Scientist: The target is a bacterial Sel1 repeat family protein: MKSATHATSLFTAIPLSLLLLAGCSSTTQQEEQLNNPDWVMEKVEEAYKKKEYERAFHLLFPVAVAGDARAQYTLGYLYHHGFGVEKDDQQAMQWIQRAAAQGHAKAIKALKNR

Our starting design is a helical minibinder: NAEQLAKTTDEFAEILKKTIKENKKRLKELKKELAKTTSKKKRKEIKDALQETAIVNQQYINALKGVLKVRAELAQ

Structure prediction before any mutation:
Amino acid sequence: MKSATHATSLFTAIPLSLLLLAGCSSTTQQEEQLNNPDWVMEKVEEAYKKKEYERAFHLLFPVAVAGDARAQYTLGYLYHHGFGVEKDDQQAMQWIQRAAAQGHAKAIKALKNR
Amino acid sequence: NAEQLAKTTDEFAEILKKTIKENKKRLKELKKELAKTTSKKKRKEIKDALQETAIVNQQYINALKGVLKVRAELAQ
């Protein structure tokens, strides 16, 4: 049994008698991690420590777009330093402002120290 | 304003759609590499990359759904 690119076999609602487009899937852990950004933020930290900045940006972007304030602050940090993305202080400020609007302490401090 | 929000959501949607296509291509490439790899250590690394890429791509898909919902609301 192989993990698949297509509709993952995590279609747990698919009855065994209806072997339709049963995709190979990785694991049931994927569903829990899909709803928990903490796993993704841990991977971002790992990538950052290894200086894998393009990977860190790739991991971080959808979480920031979805509204996670930690991710928004971190994405602003990446834009400010040009880590994994071309340096862009205008983008950095916009992302930091989004995080601060949600009460993120470091983002608020960053706006005060301007 | 509504014009700037629409522009931002369209830009996000474009990035998300492009990256989803790239993630799907990467998943296919990783599966091909796994099929050719016999080293236990290397197979573990490829399986970990498959898991990460699949999970992150679902987050891209979910983010796209959210962005498209906002865009549809702006069109009303």

What is the site like?

Colleague: It is mostly helical, with exposed nonpolar side chains such as the target's W39, L59, F61, P62 and V65, alongside H58, R55 and R98. The structures and binding effects we discuss are all computed, not measured.

Scientist: The binder's Q59, on helix 2, rests against the target's P62. Would Q59F bind better or worse than the start?

Colleague: Far worse, by prediction. The ring meets the target's F61, P62 and V65, but the binder moves, losing contacts from its F12 and I15 and the hydrogen bond from its N23 to the target's H58. Accommodating the ring seems to cost more than it brings.

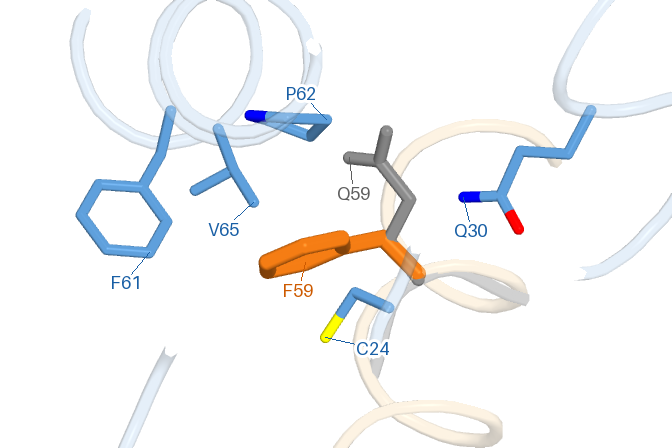
Q59F near the target's F61, P62 and V65, with the old binder overlaid on the new pose (old side chain gray, new orange, target blue). These views use one predicted model apiece and draw its polar contacts as dashes; the text goes by what most predictions agree on, which may be fewer bonds.

Scientist: The binder's L16, on helix 1, contacts the target's F61. What does L16V do to predicted affinity?

Colleague: It falls sharply, and no reliable binding arrangement emerges. Valine may be too short to cover that ring.

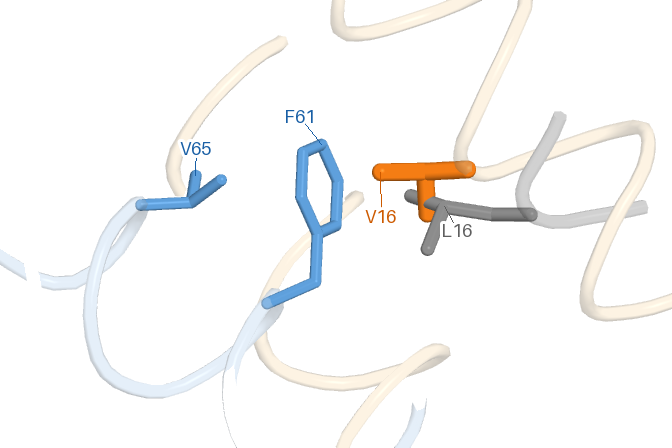
L16V with the target's F61 and V65.

Scientist: The binder's F12 lies against the target's V65 and W95. Would F12E loosen its grip?

Colleague: No, the predicted grip tightens, making this variant the incumbent, our best so far. Glutamate keeps V65 and trades W95 for a salt bridge with the target's R98, the likely source of the gain. The binder's A63 also reaches V65.

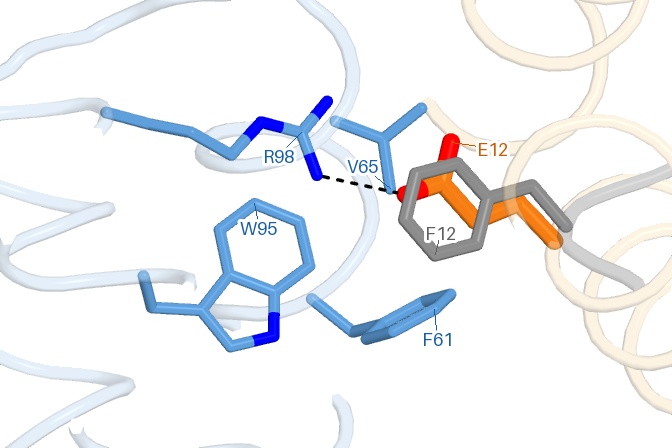
F12E with the target's F61, V65, W95 and R98.

Scientist: Does E12W, replacing that partner of V65 and R98, sacrifice strength?

Colleague: No, predicted strength is about level, so E12 stays. Tryptophan spreads across the target's F61, V65, W95 and R98, though the binder's I55 loses the target's L34. Broad contact may compensate for the missing salt bridge.

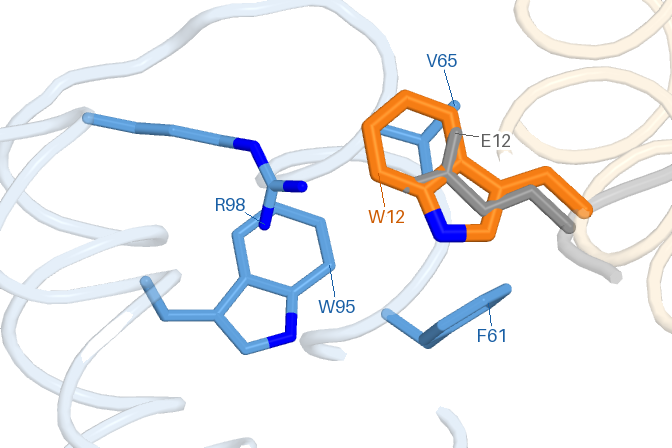
E12W with the target's F61, V65, W95 and R98.

Scientist: The binder's T19 only grazes the target's H58. Should I worry about T19R?

Colleague: Yes, binding is predicted to worsen. Arginine makes fuller contact with H58, but finds no salt bridge to offset what may be the cost of confining a long, charged side chain.

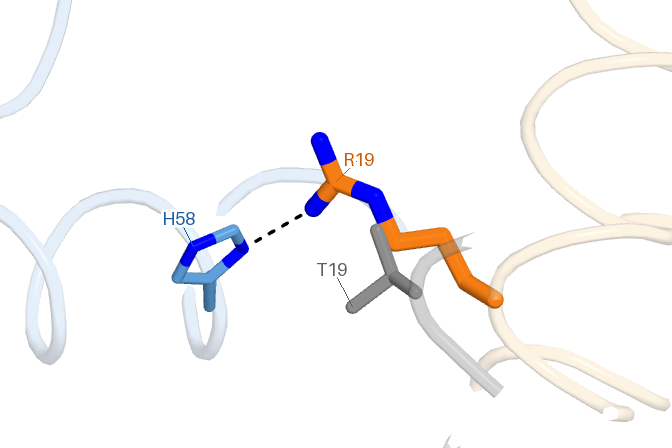
T19R with the target's H58.

Scientist: The binder's N62 has no consistent target contact. Would N62L beat the incumbent?

Colleague: They are predicted to bind about equally, so N62 stays. Leucine brushes the target's L34 while the binder's I55 loses it, probably leaving little net burial.

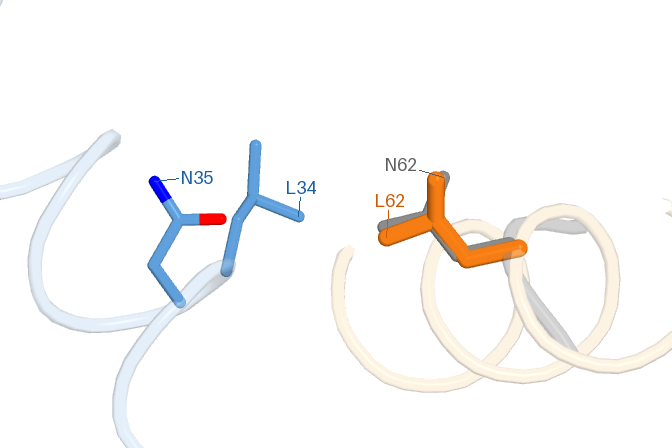
N62L with the target's L34 and N35.

Scientist: The binder's V67 just skims the target's V65. How does V67G affect affinity?

Colleague: Predicted affinity falls. That light contact disappears, as does the one between the binder's E52 and the target's W39. Glycine may also destabilize helix 2.

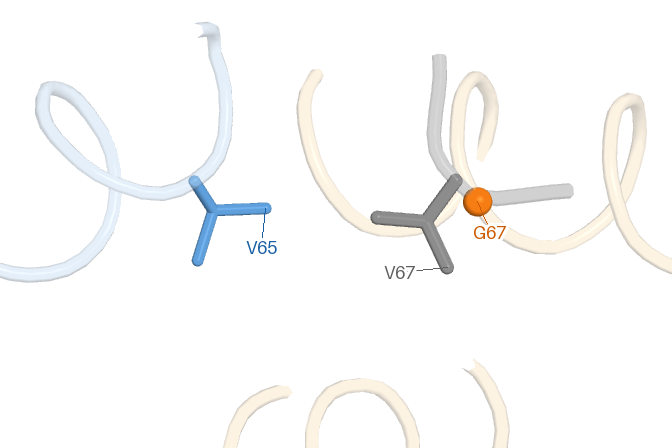
V67G with the target's V65.

Scientist: The binder's I15 leans on the target's F61. Would I15K lose grip?

Colleague: Yes, the modelled grip loosens. Lysine still touches F61 and the binder's Y60 gains a hydrogen bond to H58, but its A63 loses V65. A charged tip probably suits this aromatic surface less well.

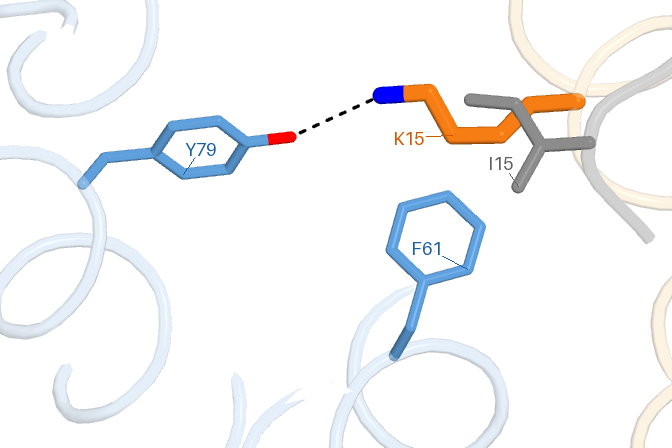
I15K with the target's F61 and Y79.

Scientist: The binder's V56 sits against the target's L59. Does V56A sacrifice strength?

Colleague: Yes, a great deal, in the prediction. Alanine scarcely reaches L59 and the binder repositions, suggesting that valine's bulk helps seat helix 2.

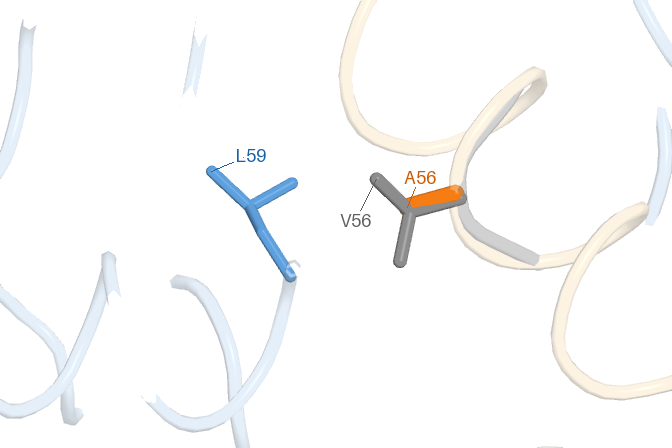
V56A with the target's L59, the old binder overlaid on the new pose.

Scientist: The binder's E12 touches V65 and pairs with R98. Might E12R wreck binding?

Colleague: Yes, predicted binding is far worse. Arginine contacts the target's W95 but puts positive charge beside R98, presumably turning attraction into repulsion. The binder's E52 also loses the target's L59.

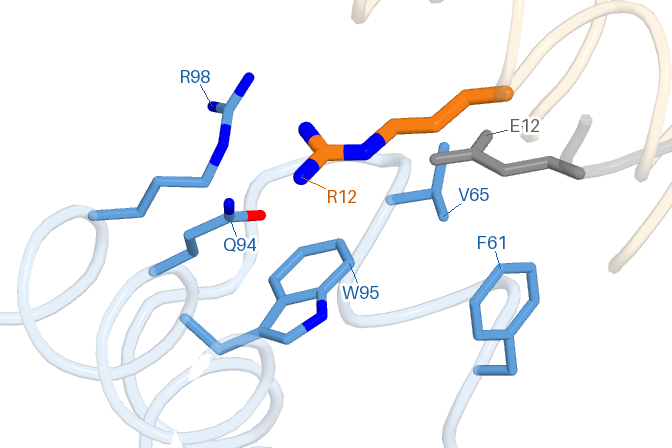
E12R with the target's F61, V65, Q94, W95 and R98.

Scientist: Back to the binder's V56, against L59. Is V56I better or worse than the incumbent?

Colleague: Worse, by prediction. Isoleucine keeps L59 and the binder's Y60 gains a hydrogen bond to H58, but its E52 loses L59. Taken with alanine, this suggests a space that fits valine closely.

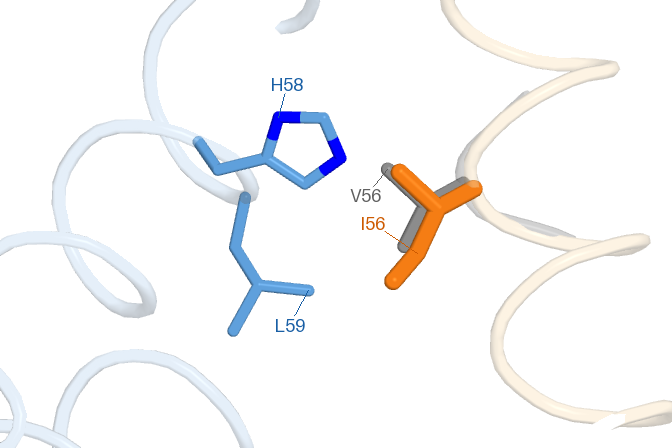
V56I with the target's H58 and L59.

Scientist: What happens to affinity if E12L replaces the binder's contact with V65 and R98?

Colleague: Predicted affinity drops steeply. Leucine meets the target's F61 and V65, and the binder settles differently, its Y60 gaining a hydrogen bond to H58 and its E52 losing W39. Leucine offers neither glutamate's charge nor tryptophan's reach to R98, which may explain it.

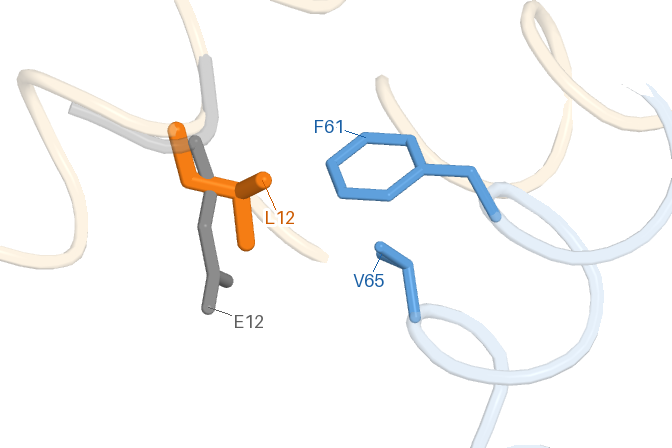
E12L with the target's F61 and V65, the old binder overlaid on the new pose.

Scientist: Would L16Y, at the binder's leucine against F61, loosen the grip?

Colleague: Yes, the predicted grip is far weaker, with no dependable placement on the target. With no contacts to inspect, I can only guess that tyrosine is too bulky.

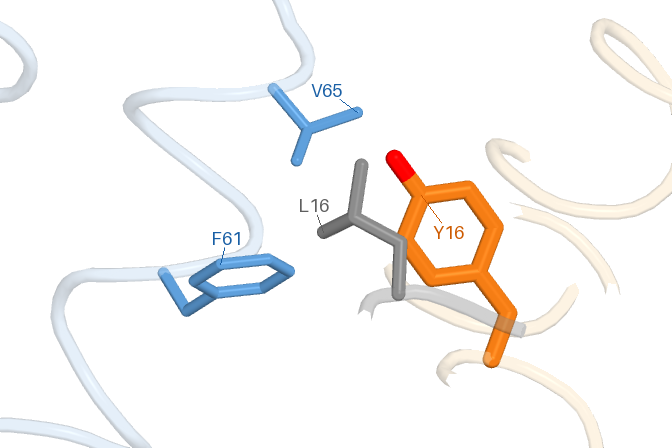
L16Y with the target's F61 and V65.

Scientist: The binder's Q59 still rests on P62. Does Q59F sacrifice strength now that the incumbent has E12?

Colleague: No, predicted strength improves, and this becomes the incumbent, carrying F12E and Q59F. The ring now nestles among the target's Q33, L34, P37, V40 and P62, plausibly burying more nonpolar surface. Only binder position 12 differs from the earlier Q59F variant, so its glutamate may hold the binder where the ring can find this patch.

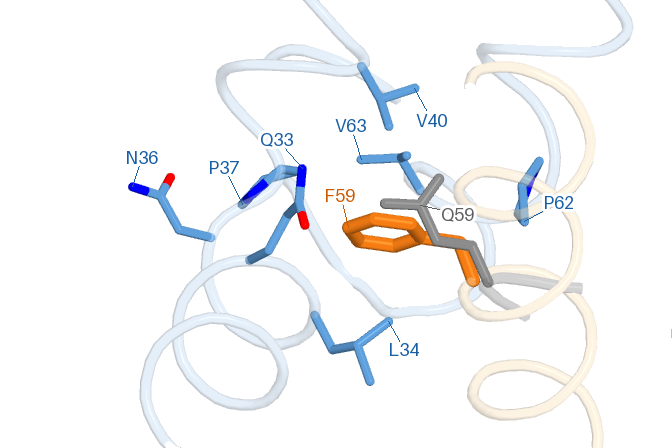
Q59F with the target's Q33, L34, N36, P37, V40, P62 and V63.

Scientist: The binder's Y60 contacts the target's H58 and P62 and hydrogen-bonds to the H58 backbone. Is Y60I cause for worry?

Colleague: Yes, binding is predicted to suffer badly. Isoleucine keeps only P62 and the binder slides. Some new contacts form, but its N23 loses H58, E52 loses L59 and F59 loses L34. Tyrosine's ring and hydroxyl probably fix the alignment.

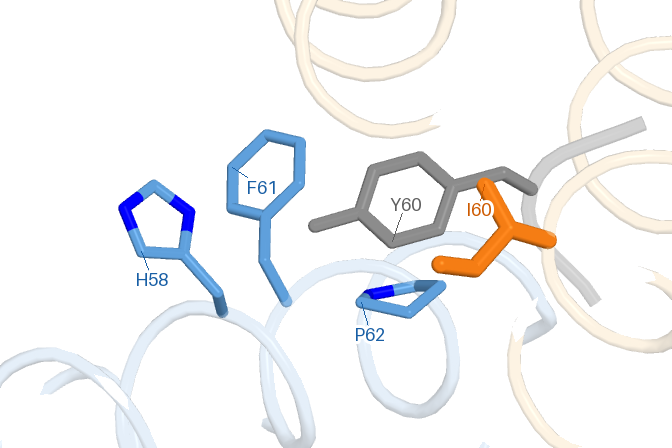
Y60I with the target's H58, F61 and P62.

Scientist: The binder's Q51 lightly brushes the target's W39. Would Q51E bind better or worse?

Colleague: Neither; the prediction is about the same, and Q51 stays. Glutamate brushes W39 just as lightly, so its charge probably matters little here.

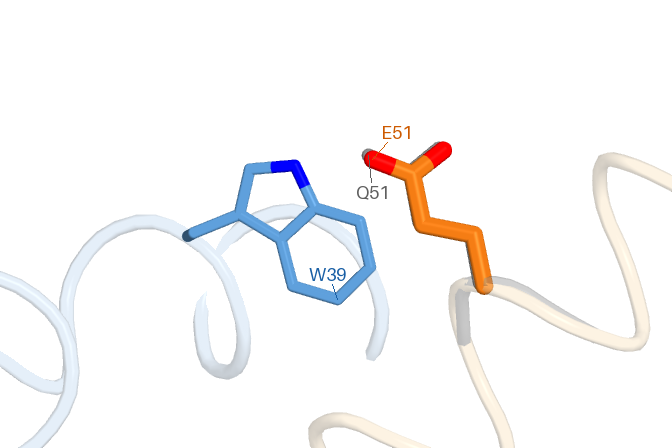
Q51E with the target's W39.

Scientist: And affinity with L16N, where the binder's leucine meets F61?

Colleague: Predicted affinity falls sharply, without a trustworthy docked arrangement. Asparagine is close to leucine in size but polar. Together with valine and tyrosine, it suggests that both shape and nonpolar character matter here.

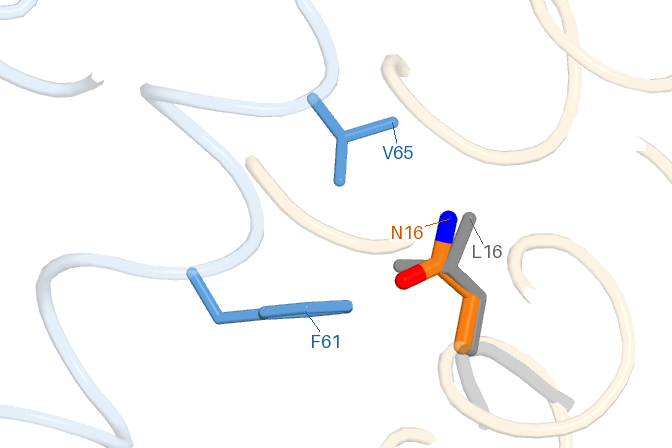
L16N with the target's F61 and V65, the variant overlaid on the earlier design's pose.

Scientist: The binder's E12 still engages V65 and R98. With F59 in place, would E12R lose grip?

Colleague: Yes, the predicted loss is large, and this time no convincing complex forms. F59 apparently cannot make up for the lost salt bridge and likely repulsion from R98.

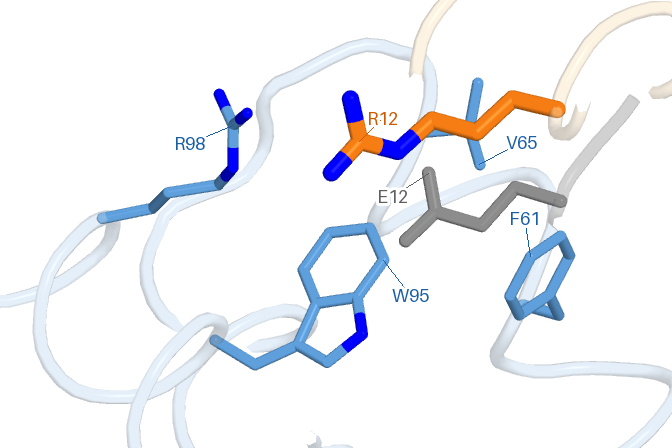
E12R with the target's F61, V65, W95 and R98.

Scientist: Which design is best overall?

Colleague: The one with F12E and Q59F, predicted to bind far better than the start, with a confidently modelled interface: NAEQLAKTTDEEAEILKKTIKENKKRLKELKKELAKTTSKKKRKEIKDALQETAIVNQFYINALKGVLKVRAELAQ

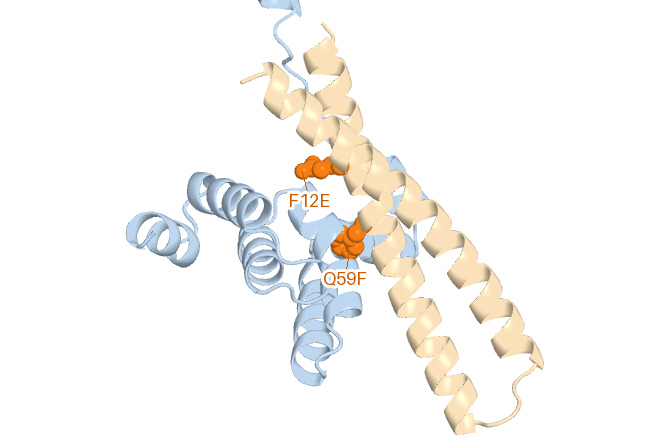
The final complex, with the target pale blue, the binder pale orange and the changed side chains as orange spheres.

Scientist: So what does this target want from a binder?

Colleague: On binder helix 1, the predictions favor glutamate at 12 to pair with the target's R98, though tryptophan did about as well before F59 arrived. They favor nonpolar I15 and L16 against the target's F61.

On helix 2, they favor valine at 56 against the target's L59, tyrosine at 60 against H58 and P62, and, with E12 present, phenylalanine at 59 in the patch around L34, P37 and V40. The binder's N23 hydrogen bond to H58, E52 salt bridge to R55, and I55 and A63 contacts also support the modelled interface, but those positions are untested.

Binder positions 51 and 62 tolerate the changes tried. The predictions argue against positive charge at 12, 15 or 19, leucine at 12, glycine at 67, resizing V56, and replacing L16 or Y60.